The starting design was an 80-residue, four-helix minibinder, modelled against a shikimate kinase from Bacteroidota.

Target sequence: MRYFLIGFMGCGKSTIGKKLAKKIGYSFIDLDRYIESKLYKTILEIFNEKGEAEFRLIETKYLKEVSLFEDIVISTGGGTPCFFENLDLMKSSGKVIYLHLEHQALVNRLLNSKRYDRPLLEKLNRDDLDIFVSNKMSEREAFYEQAHIKISALSIDIDELATKIL

Starting binder sequence: MFSIEMTEEQEKEFLEFLEEILKEAKKKEDKKLVKEFIKVVKKNRDPDFLLRLVEILFDINEDFAANVLIILLELMRENQ

Backbone model:
């Protein structure tokens, strides 16, 4: 079987994916790290050299490749399900798990991150950040909600998740 | 949606912000990450591109990604 983890940035896809794979005796792949290992370049280098449009083609190519592996948990980037036929590919080749994080929880996580000491960061309007996150989530929610399984990323119990999918 | 092109002065301020983060970085891996991001910004300063790139940074270093996102949003708000 194949399990794909999708969700917005900061939902913990790779951390949860590793724990789930270990619990159920599956292999684990982070798609971004897989791409880097194949191209011998970081994602930042790929974006810099080739741009976003080409990166998304590369992403789809390697998603197709890892979708052929058996007994695997695959974490994807926040944008992966939103491009080309990637979501349909994942749904037809395995089970898609949406790690859901409420937009307010994401905003709080961003505000509570360790900060470099900068005066400009003290002036940030929380409403601007809230609007940005809400708009970004709204753009992607239609893709994420098509997952087979939706779970909260806030207080995930790996044992319960493993029981639910087995 | 903050799809606003940064002015030349804002691009300079952003790069100066990143150089200051680089000076304050203590870990070797953090210095390497910031240096790579500065190279990307010098080649492509389109705000939509940079915001999508920040999403990837969250999987590498959440604190750096959050700081970059916040300053990008502040600089874009100044244009409005």
């Amino acid at each position: 079987m194949r399990y794909f983890l999708i969700g917005f940035m900061g939902c913990g896809k790779s951390t949860i994916g590793k724990k789930l794979a270990k619990k159920i005796g599956y292999s684990f792949i982070d798609l971004d790290r897989y791409i880097e290992s194949k191209l011998y370049k970081t994602i930042l280098e790929i974006f810099n050299e080739k741009g976003e449009a080409e990166f998304r083609l590369i992403e789809t190519k390697y998603l197709k490749e890892v979708s052929l592996f058996e007994d695997i948990v695959i974490s994807t980037g926040g944008g992966t399900p939103c491009f080309f036929e990637n979501l349909d590919l994942m749904k037809s080749s395995g089970k898609v798990i949406y790690l859901h994080l409420e937009h307010q929880a994401l905003v709080n996580r961003l505000l509570n991150s360790k900060r470099y000491d900068r005066p400009l960061l003290e002036k940030l309007n929380r409403d601007d950040l809230d609007i940005f996150v809400s708009n970004k989530m709204s753009e992607r929610e239609a893709f994420y909600e098509q997952a087979h399984i939706k779970i909260s990323a806030l207080s995930i119990d790996i044992d319960e998740l493993a029981t639910k999918i087995l | 949606m903050f799809s606003i092109e940064m002015t030349e002065e804002q691009e300079k301020e952003f790069l100066e912000f990143l150089e200051e983060i680089l000076k304050e970085a203590k870990k070797k891996e953090d210095k390497k990450l910031v240096k790579e991001f500065i190279k990307v910004v010098k080649k492509n300063r389109d705000p939509d591109f940079l915001l999508r790139l920040v999403e990837i940074l969250f999987d590498i270093n959440e604190d750096f990604a959050a700081n970059v996102l916040i300053i990008l949003l502040e600089l874009m708000r100044e244009n409005q």

The binder's second and third helices lay against a target helix bearing Ile43, Leu44, Phe47 and Asn48. Its third and fourth helices covered a hydrophobic surface that included the target's Leu110, Leu129 and Phe132, while its first and fourth met the target loop around Lys114, Tyr116 and Arg118. All structures here were predicted, and each effect came from comparing computed interfaces, with nothing measured.

## Variant 1: Ile60 to Arg

The binder's Ile60, in helix 3, had no steady contact with the target. Changing it to Arg probably tightened binding, according to the prediction, and this became the working design. The arginine formed a salt bridge with the target's Glu36 and lay against its Arg33. The new charge pair may have outweighed the repulsion between the two arginines.

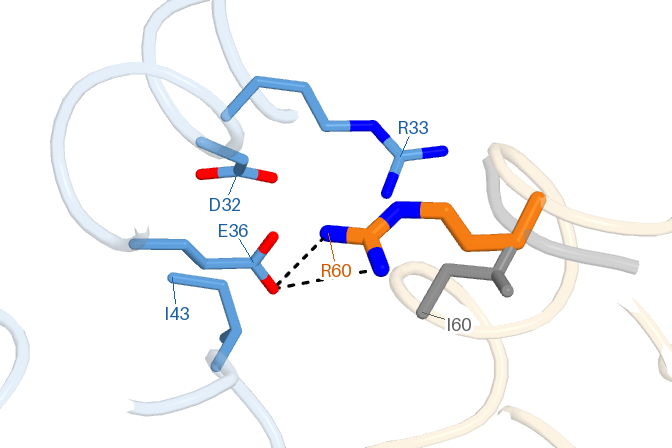
Ile60 to Arg, with the old side chain in gray, the new one in orange, and the target's Asp32, Arg33, Glu36 and Ile43 in blue. Each close-up shows one of several predicted models, with close polar atoms joined by dashes; the text follows the consensus of the predictions, so the two can differ.

## Variant 2: Ile56 to Met

The binder's Ile56, in helix 3, rested on the target's Ile43, Leu44 and Phe47. After the edit to Met, predicted affinity was lower, and Ile stayed. Methionine kept Ile43 and Phe47 but lost Leu44, so in this setting the flexible chain seemed to cover the patch less well.

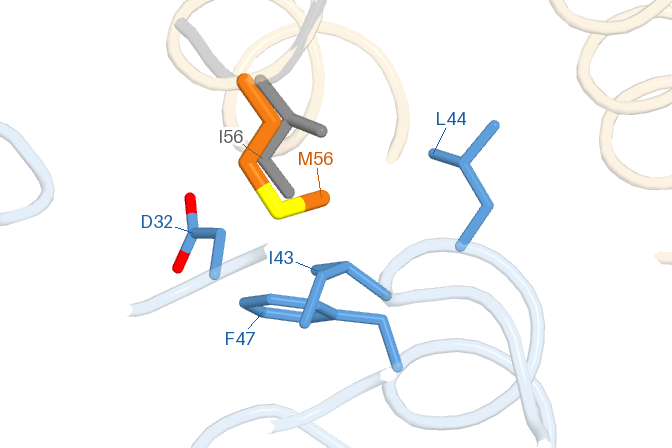
Ile56 to Met, beside the target's Ile43, Leu44 and Phe47.

## Variant 3: Leu53 to Phe

The binder's Leu53, also in helix 3, touched the target's Leu44 and Phe47. The computed effect of Phe on binding was neutral, and the edit was not kept. The ring held both contacts and reached the target's Asn48, while the binder's Glu20 lost its salt bridge to the target's Arg118. Extra bulk here apparently offered no net benefit.

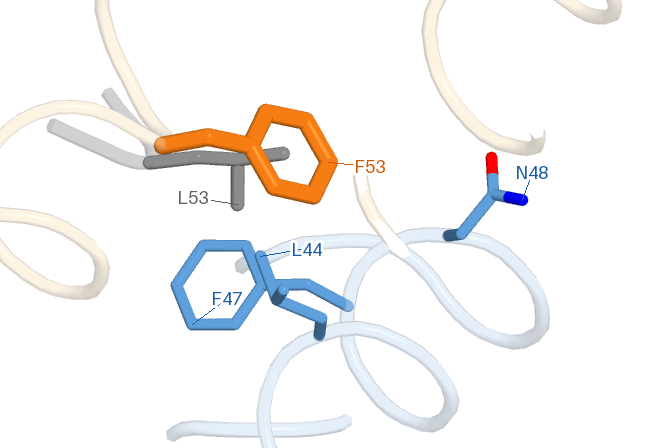
Leu53 to Phe, with the target's Leu44, Phe47 and Asn48.

## Variant 4: Leu51 to Lys and Leu57 to Tyr

In helix 3 of the binder, Leu51 leaned on the target's Phe132, and Leu57 on its Leu44. With Lys and Tyr introduced, predicted affinity fell, and both were dropped. Tyr57 added contact with the target's Ile43 and a hydrogen bond to the Leu44 backbone, but Lys51 found no steady partner. Losing nonpolar cover on Phe132 was a plausible cost, though the edits were not separated.

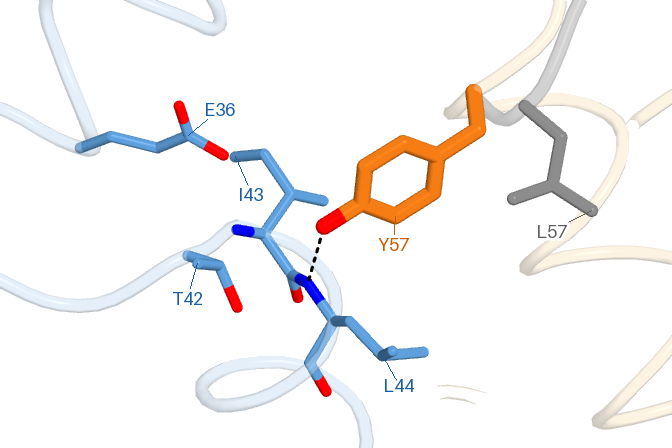
Leu57 to Tyr, near the target's Thr42, Ile43 and Leu44.

## Variant 5: Phe17 to Ile and Ile70 to Phe

The binder's Phe17, in helix 1, touched the target's Tyr116, Arg118 and Leu121, and Ile70, in helix 4, touched Leu121 and Leu124. Under the two edits, the modelled interface became stronger, and both entered the working design. Ile17 lay against the target's Arg118 and Leu120. Phe70 kept the old contacts and added Leu110, Arg115 and Leu129. A broad ring should suit this leucine-rich pocket, although its share of the gain could not be told from that of Ile17.

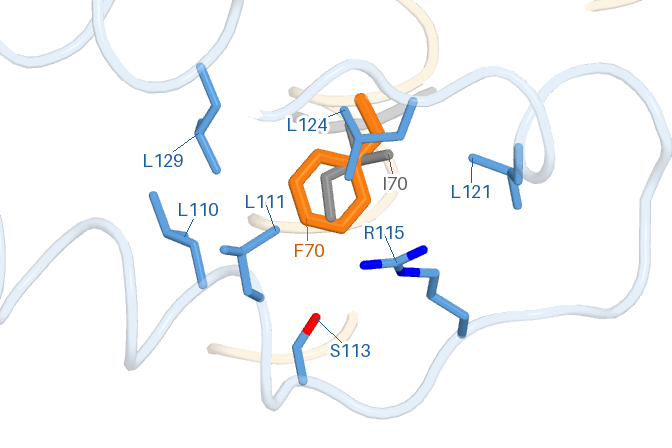
Ile70 to Phe, among the target's Leu110, Arg115, Leu121, Leu124 and Leu129.

## Variant 6: Asn67 to Glu

The binder's Asn67, in helix 4, hydrogen-bonded to the backbone of the target's Lys114 and Tyr116 and lay against Tyr116. With Glu there, predicted binding was far looser, and Asn stayed. Glutamate made a salt bridge with the target's Arg118 and touched Tyr116 and Leu121, but both backbone bonds vanished. Being longer and unable to donate a hydrogen bond, it probably could not hold the loop as Asn had.

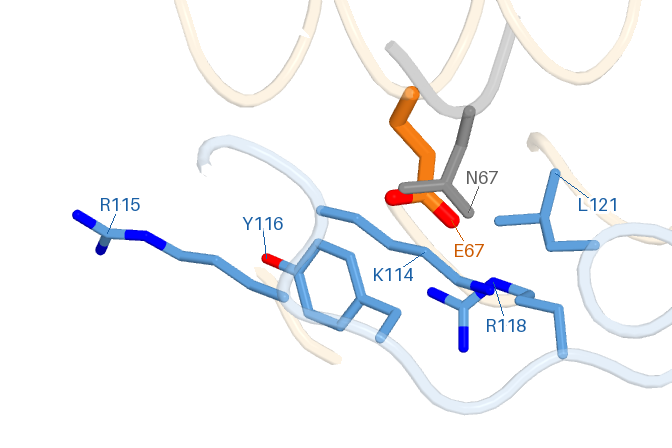
Asn67 to Glu, by the target's Lys114, Tyr116, Arg118 and Leu121.

## Variant 7: Glu36 to Phe and Ile71 to Val

The binder's Glu36, in helix 2, touched the target's Leu44 and the like-charged Glu45, while Ile71, in helix 4, touched Leu120 and Leu121. After these edits, computed affinity was lower, and neither was kept. Phe36 retained both contacts without the repulsion, whereas Val71 no longer reached Leu120. That lost packing may have mattered, but either edit could have been responsible.

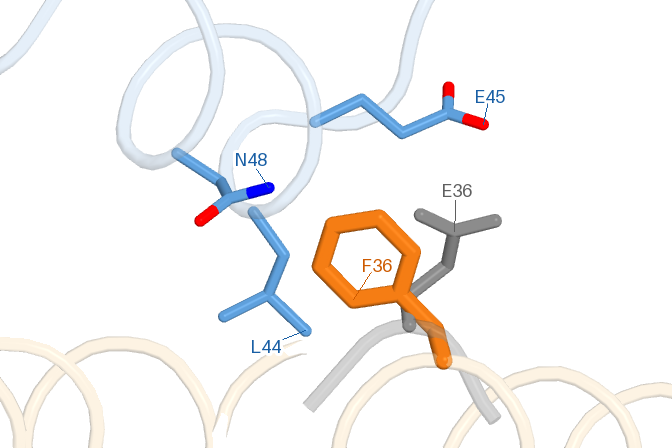
Glu36 to Phe, next to the target's Leu44, Glu45 and Asn48.

## Variant 8: Glu24 to Asn

The binder's Glu24, in helix 1, rested against the target's Tyr116. The predicted effect of Asn was neutral, and the working design was unchanged. The shorter side chain only grazed Tyr116, suggesting that this contact contributed little.

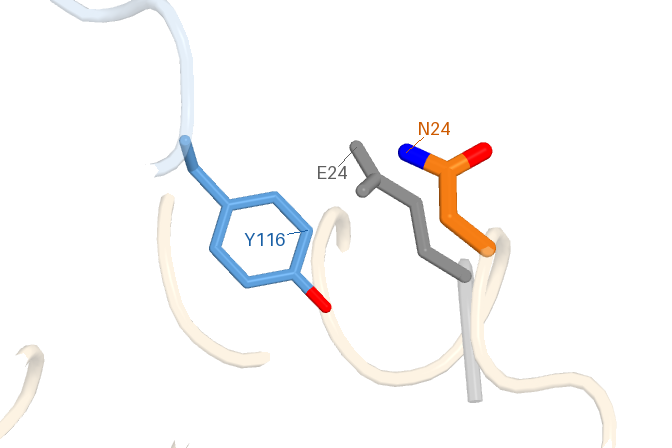
Glu24 to Asn, with the target's Tyr116.

## Variant 9: Asn67 to Gln

The binder's Asn67 still bonded to the target backbone at Lys114 and Tyr116. With Gln introduced, predicted affinity fell, and Asn was retained. Glutamine touched the target's Tyr116 and Leu121 but, like glutamate, made neither hydrogen bond. It carries the same amide as Asn, one carbon farther out, so side-chain length appeared to matter as well as chemistry.

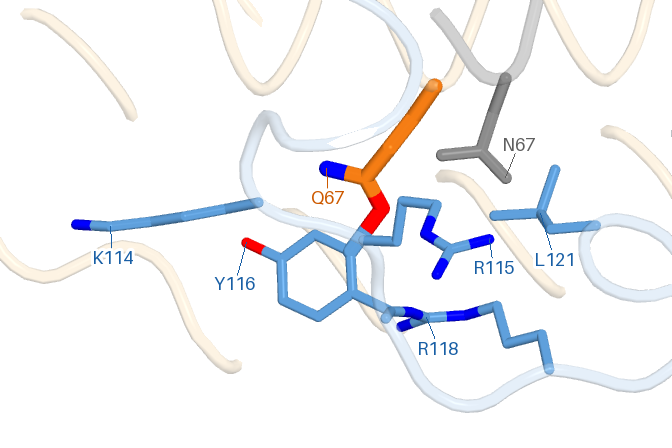
Asn67 to Gln, near the target's Lys114, Tyr116 and Leu121.

## Variant 10: Glu36 to Leu and Ile56 to Val

The binder's Glu36 sat against the target's Leu44 and Glu45, and Ile56 against Ile43 and Phe47. Under this pair of edits, the modelled interface became weaker, and both were discarded. Leu36 added contact with the target's Asn48, but Val56 lost Phe47. Valine may have been too short, although this variant could not apportion the loss.

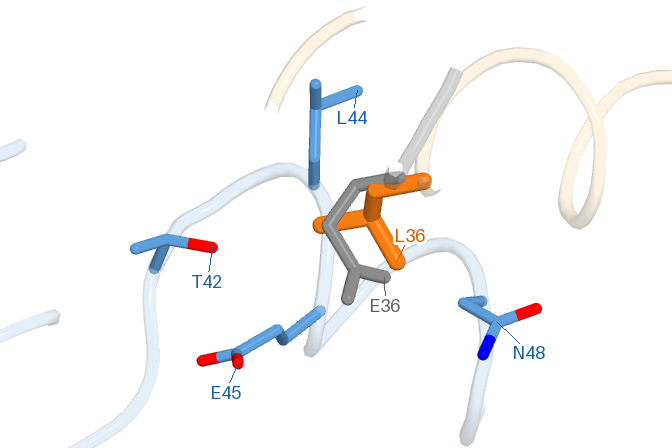
Glu36 to Leu, with the target's Thr42, Leu44, Glu45 and Asn48.

## Variant 11: Arg52 to Ile

The binder's Arg52, in helix 3, formed a salt bridge with the target's Glu52. The prediction marked the Ile variant as probably tighter, and it became the working design. Isoleucine gave up the bridge but settled against the target's Phe47 and Glu52. Exposed salt bridges compete with water and often yield little, so covering the aromatic ring was likely worth more.

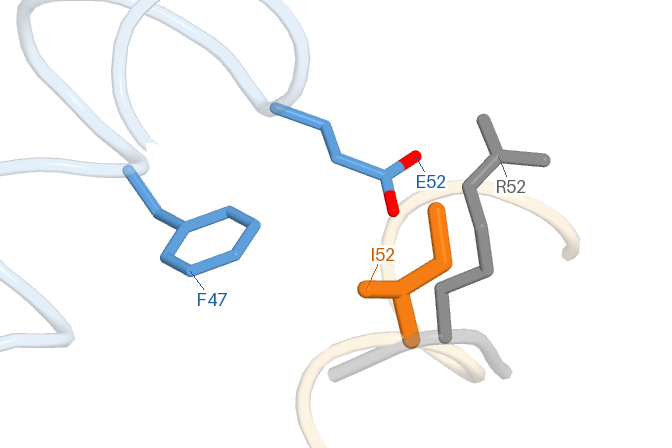
Arg52 to Ile, beside the target's Phe47 and Glu52.

## Variant 12: Lys39 to Gln and Leu53 to Ala

The binder's Lys39, in helix 2, only brushed the target's Asn48, and Leu53 touched Leu44 and Phe47. After the two edits, predicted affinity was higher, and both were carried forward. Gln39 remained marginal. Ala53 kept only Phe47, while the binder's Val40 gained contact with the target's Leu44. A smaller residue may have let the helices settle closer, but neither edit was tried alone, and Phe had been tolerated at position 53.

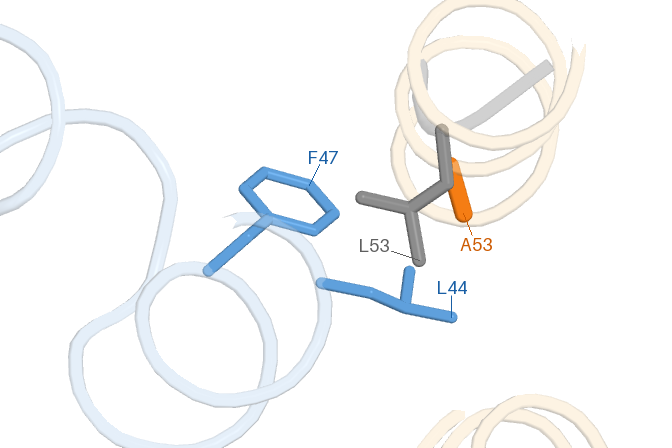
Leu53 to Ala, with the target's Leu44 and Phe47.

## Variant 13: Val40 to Ile and Asp59 to Glu

The binder's Val40, in helix 2, touched the target's Leu44 and Asn48, and Asp59, in helix 3, sat near the like-charged Asp32. The computed effect on binding was strongly negative, and neither edit was kept. Ile40 held the same contacts, and Glu59 merely skimmed the target's Lys13. The binder's Lys43 lost a hydrogen bond to the target's Asn48 backbone, perhaps because helix 2 was nudged aside, but the cause was uncertain.

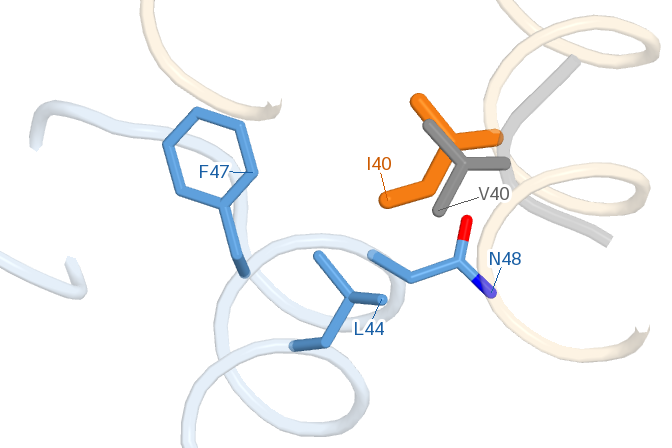
Val40 to Ile, by the target's Leu44, Phe47 and Asn48.

## Variant 14: Glu5 to Ile and Val40 to Ile

The binder's Glu5, in a loop, had no steady target contact, while Val40 met the target's Leu44 and Asn48. With both changed to Ile, predicted affinity fell sharply, and the pair was dropped. Ile5 also had no steady partner, and Ile40 gained none. The binder's Glu36 lost its hold on the target's Thr42 and Glu45, again hinting at a disturbed helix 2.

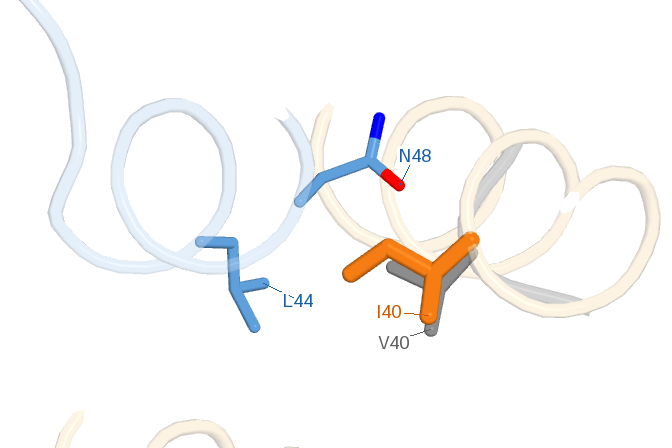
Val40 to Ile, with the target's Leu44 and Asn48.

## Variant 15: Val40 to Ile and Ile71 to Leu

The binder's Val40 lay on the target's Leu44 and Asn48, and Ile71 on Leu120 and Leu121. Under these edits, the modelled interface became much weaker, and the working design stood. Both new residues kept their partners, and the binder's Lys43 again lost its backbone bond. These contacts did little to explain so large a drop.

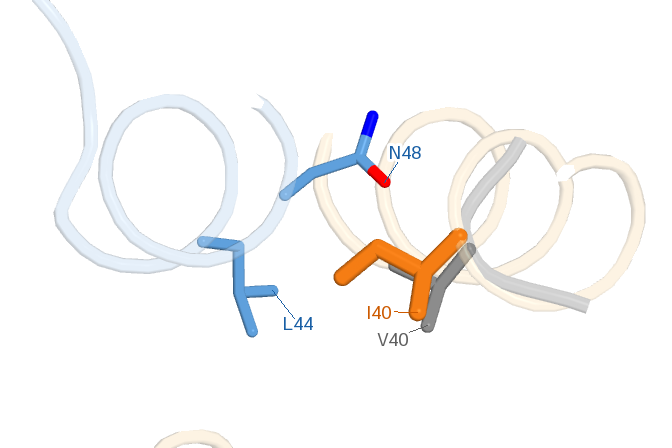
Val40 to Ile, against the target's Leu44 and Asn48.

## Variant 16: Ile56 to Met and Ile71 to Leu

The binder's Ile56 covered the target's Ile43, Leu44 and Phe47, and Ile71 touched Leu120 and Leu121. Predicted binding was probably indistinguishable from that of the working design, so neither edit was adopted. Leu71 kept its contacts. Unlike in variant 2, Met56 held all three partners, and it added the target's Phe55, which may explain why it was tolerated here.

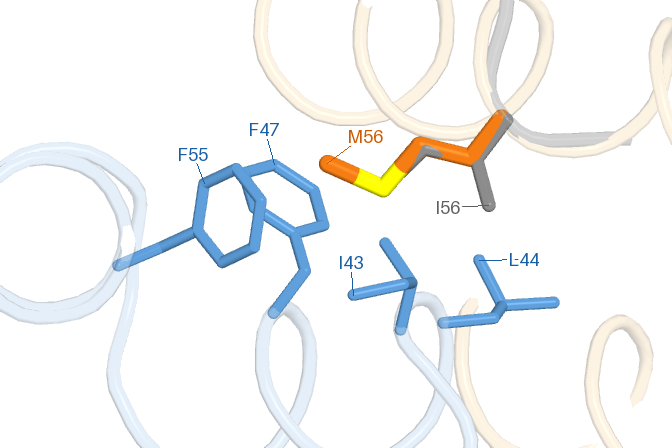
Ile56 to Met, among the target's Ile43, Leu44, Phe47 and Phe55.

## Variant 17: Val40 to Ile and Glu74 to Pro

The binder's Val40 touched the target's Leu44 and Asn48, and Glu74, in helix 4, touched Leu120. After these edits, computed affinity was much lower, and both were set aside. Ile40 kept the same partners, while Pro74 met the target's Lys123 and Leu124. Proline tends to distort helices, which may have added to any cost of Ile40.

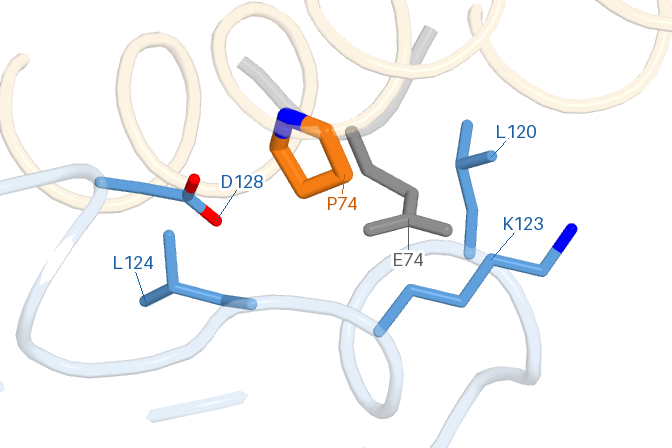
Glu74 to Pro, near the target's Leu120, Lys123, Leu124 and Asp128.

## Variant 18: Val40 to Ile and Asp48 to Asn

The binder's Val40 rested on the target's Leu44 and Asn48, while its Asp48, in helix 3, had no steady contact. The predicted effect of the pair was strongly negative, and neither was kept. Both positions showed unchanged contacts. Ile40 was never tried alone, but every variant carrying it fared far worse, whatever accompanied it. Too little room for an extra methyl group was a reasonable inference, though the contacts did not demonstrate it.

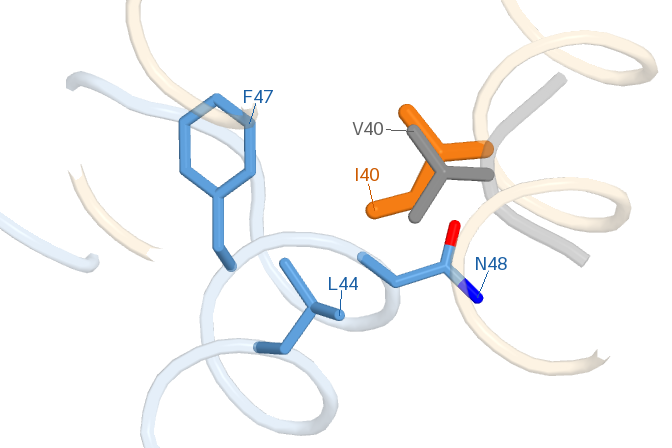
Val40 to Ile, alongside the target's Leu44, Phe47 and Asn48.

## The resulting design

The best design was variant 12, which carried Phe17 to Ile, Lys39 to Gln, Arg52 to Ile, Leu53 to Ala, Ile60 to Arg and Ile70 to Phe. It was predicted to bind far better than the start, with a confidently modelled interface, although Arg60's salt bridge was no longer among its steady contacts.

Final binder sequence: MFSIEMTEEQEKEFLEILEEILKEAKKKEDKKLVKEFIQVVKKNRDPDFLLIAVEILFDRNEDFAANVLFILLELMRENQ

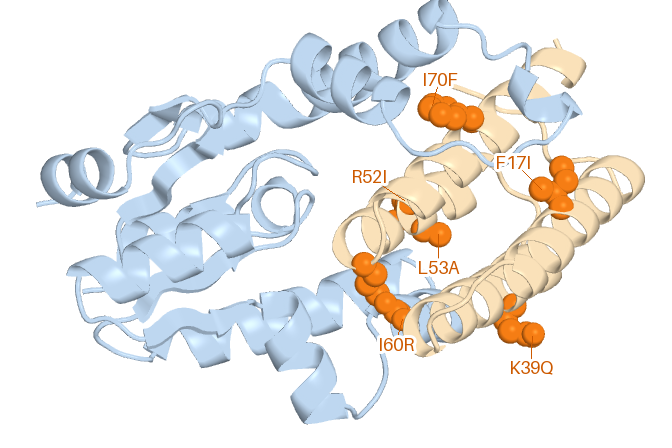
The final complex, with the target in pale blue, the binder in pale orange, and side chains that differ from the start as orange spheres.

## What the target wants from a binder

The predictions favored nonpolar cover on two target surfaces. Around the target's Ile43, Leu44 and Phe47, that meant Ile rather than Arg at binder position 52, an Ile-sized residue at 56 and Val at 40, with Ala sufficient at 53. On the target's leucine-rich surface and Phe132, the best design placed aromatic rings at binder positions 58 and 70 and aliphatic chains at 51, 69, 71 and 73.

The clearest polar preference was Asn at binder position 67, short enough to bond with the target backbone at Lys114 and Tyr116. The binder's Glu20, Glu55 and Glu62 paired with the target's Arg118, Arg140 and Arg109, though their value was not tested.

The predictions argued against Glu or Gln at binder position 67 and, from paired edits only, against Ile at 40. Weaker evidence, also from pairs, disfavored Lys at 51, Tyr at 57, large nonpolar residues at 36, Val at 56 or 71, and Pro within helix 4.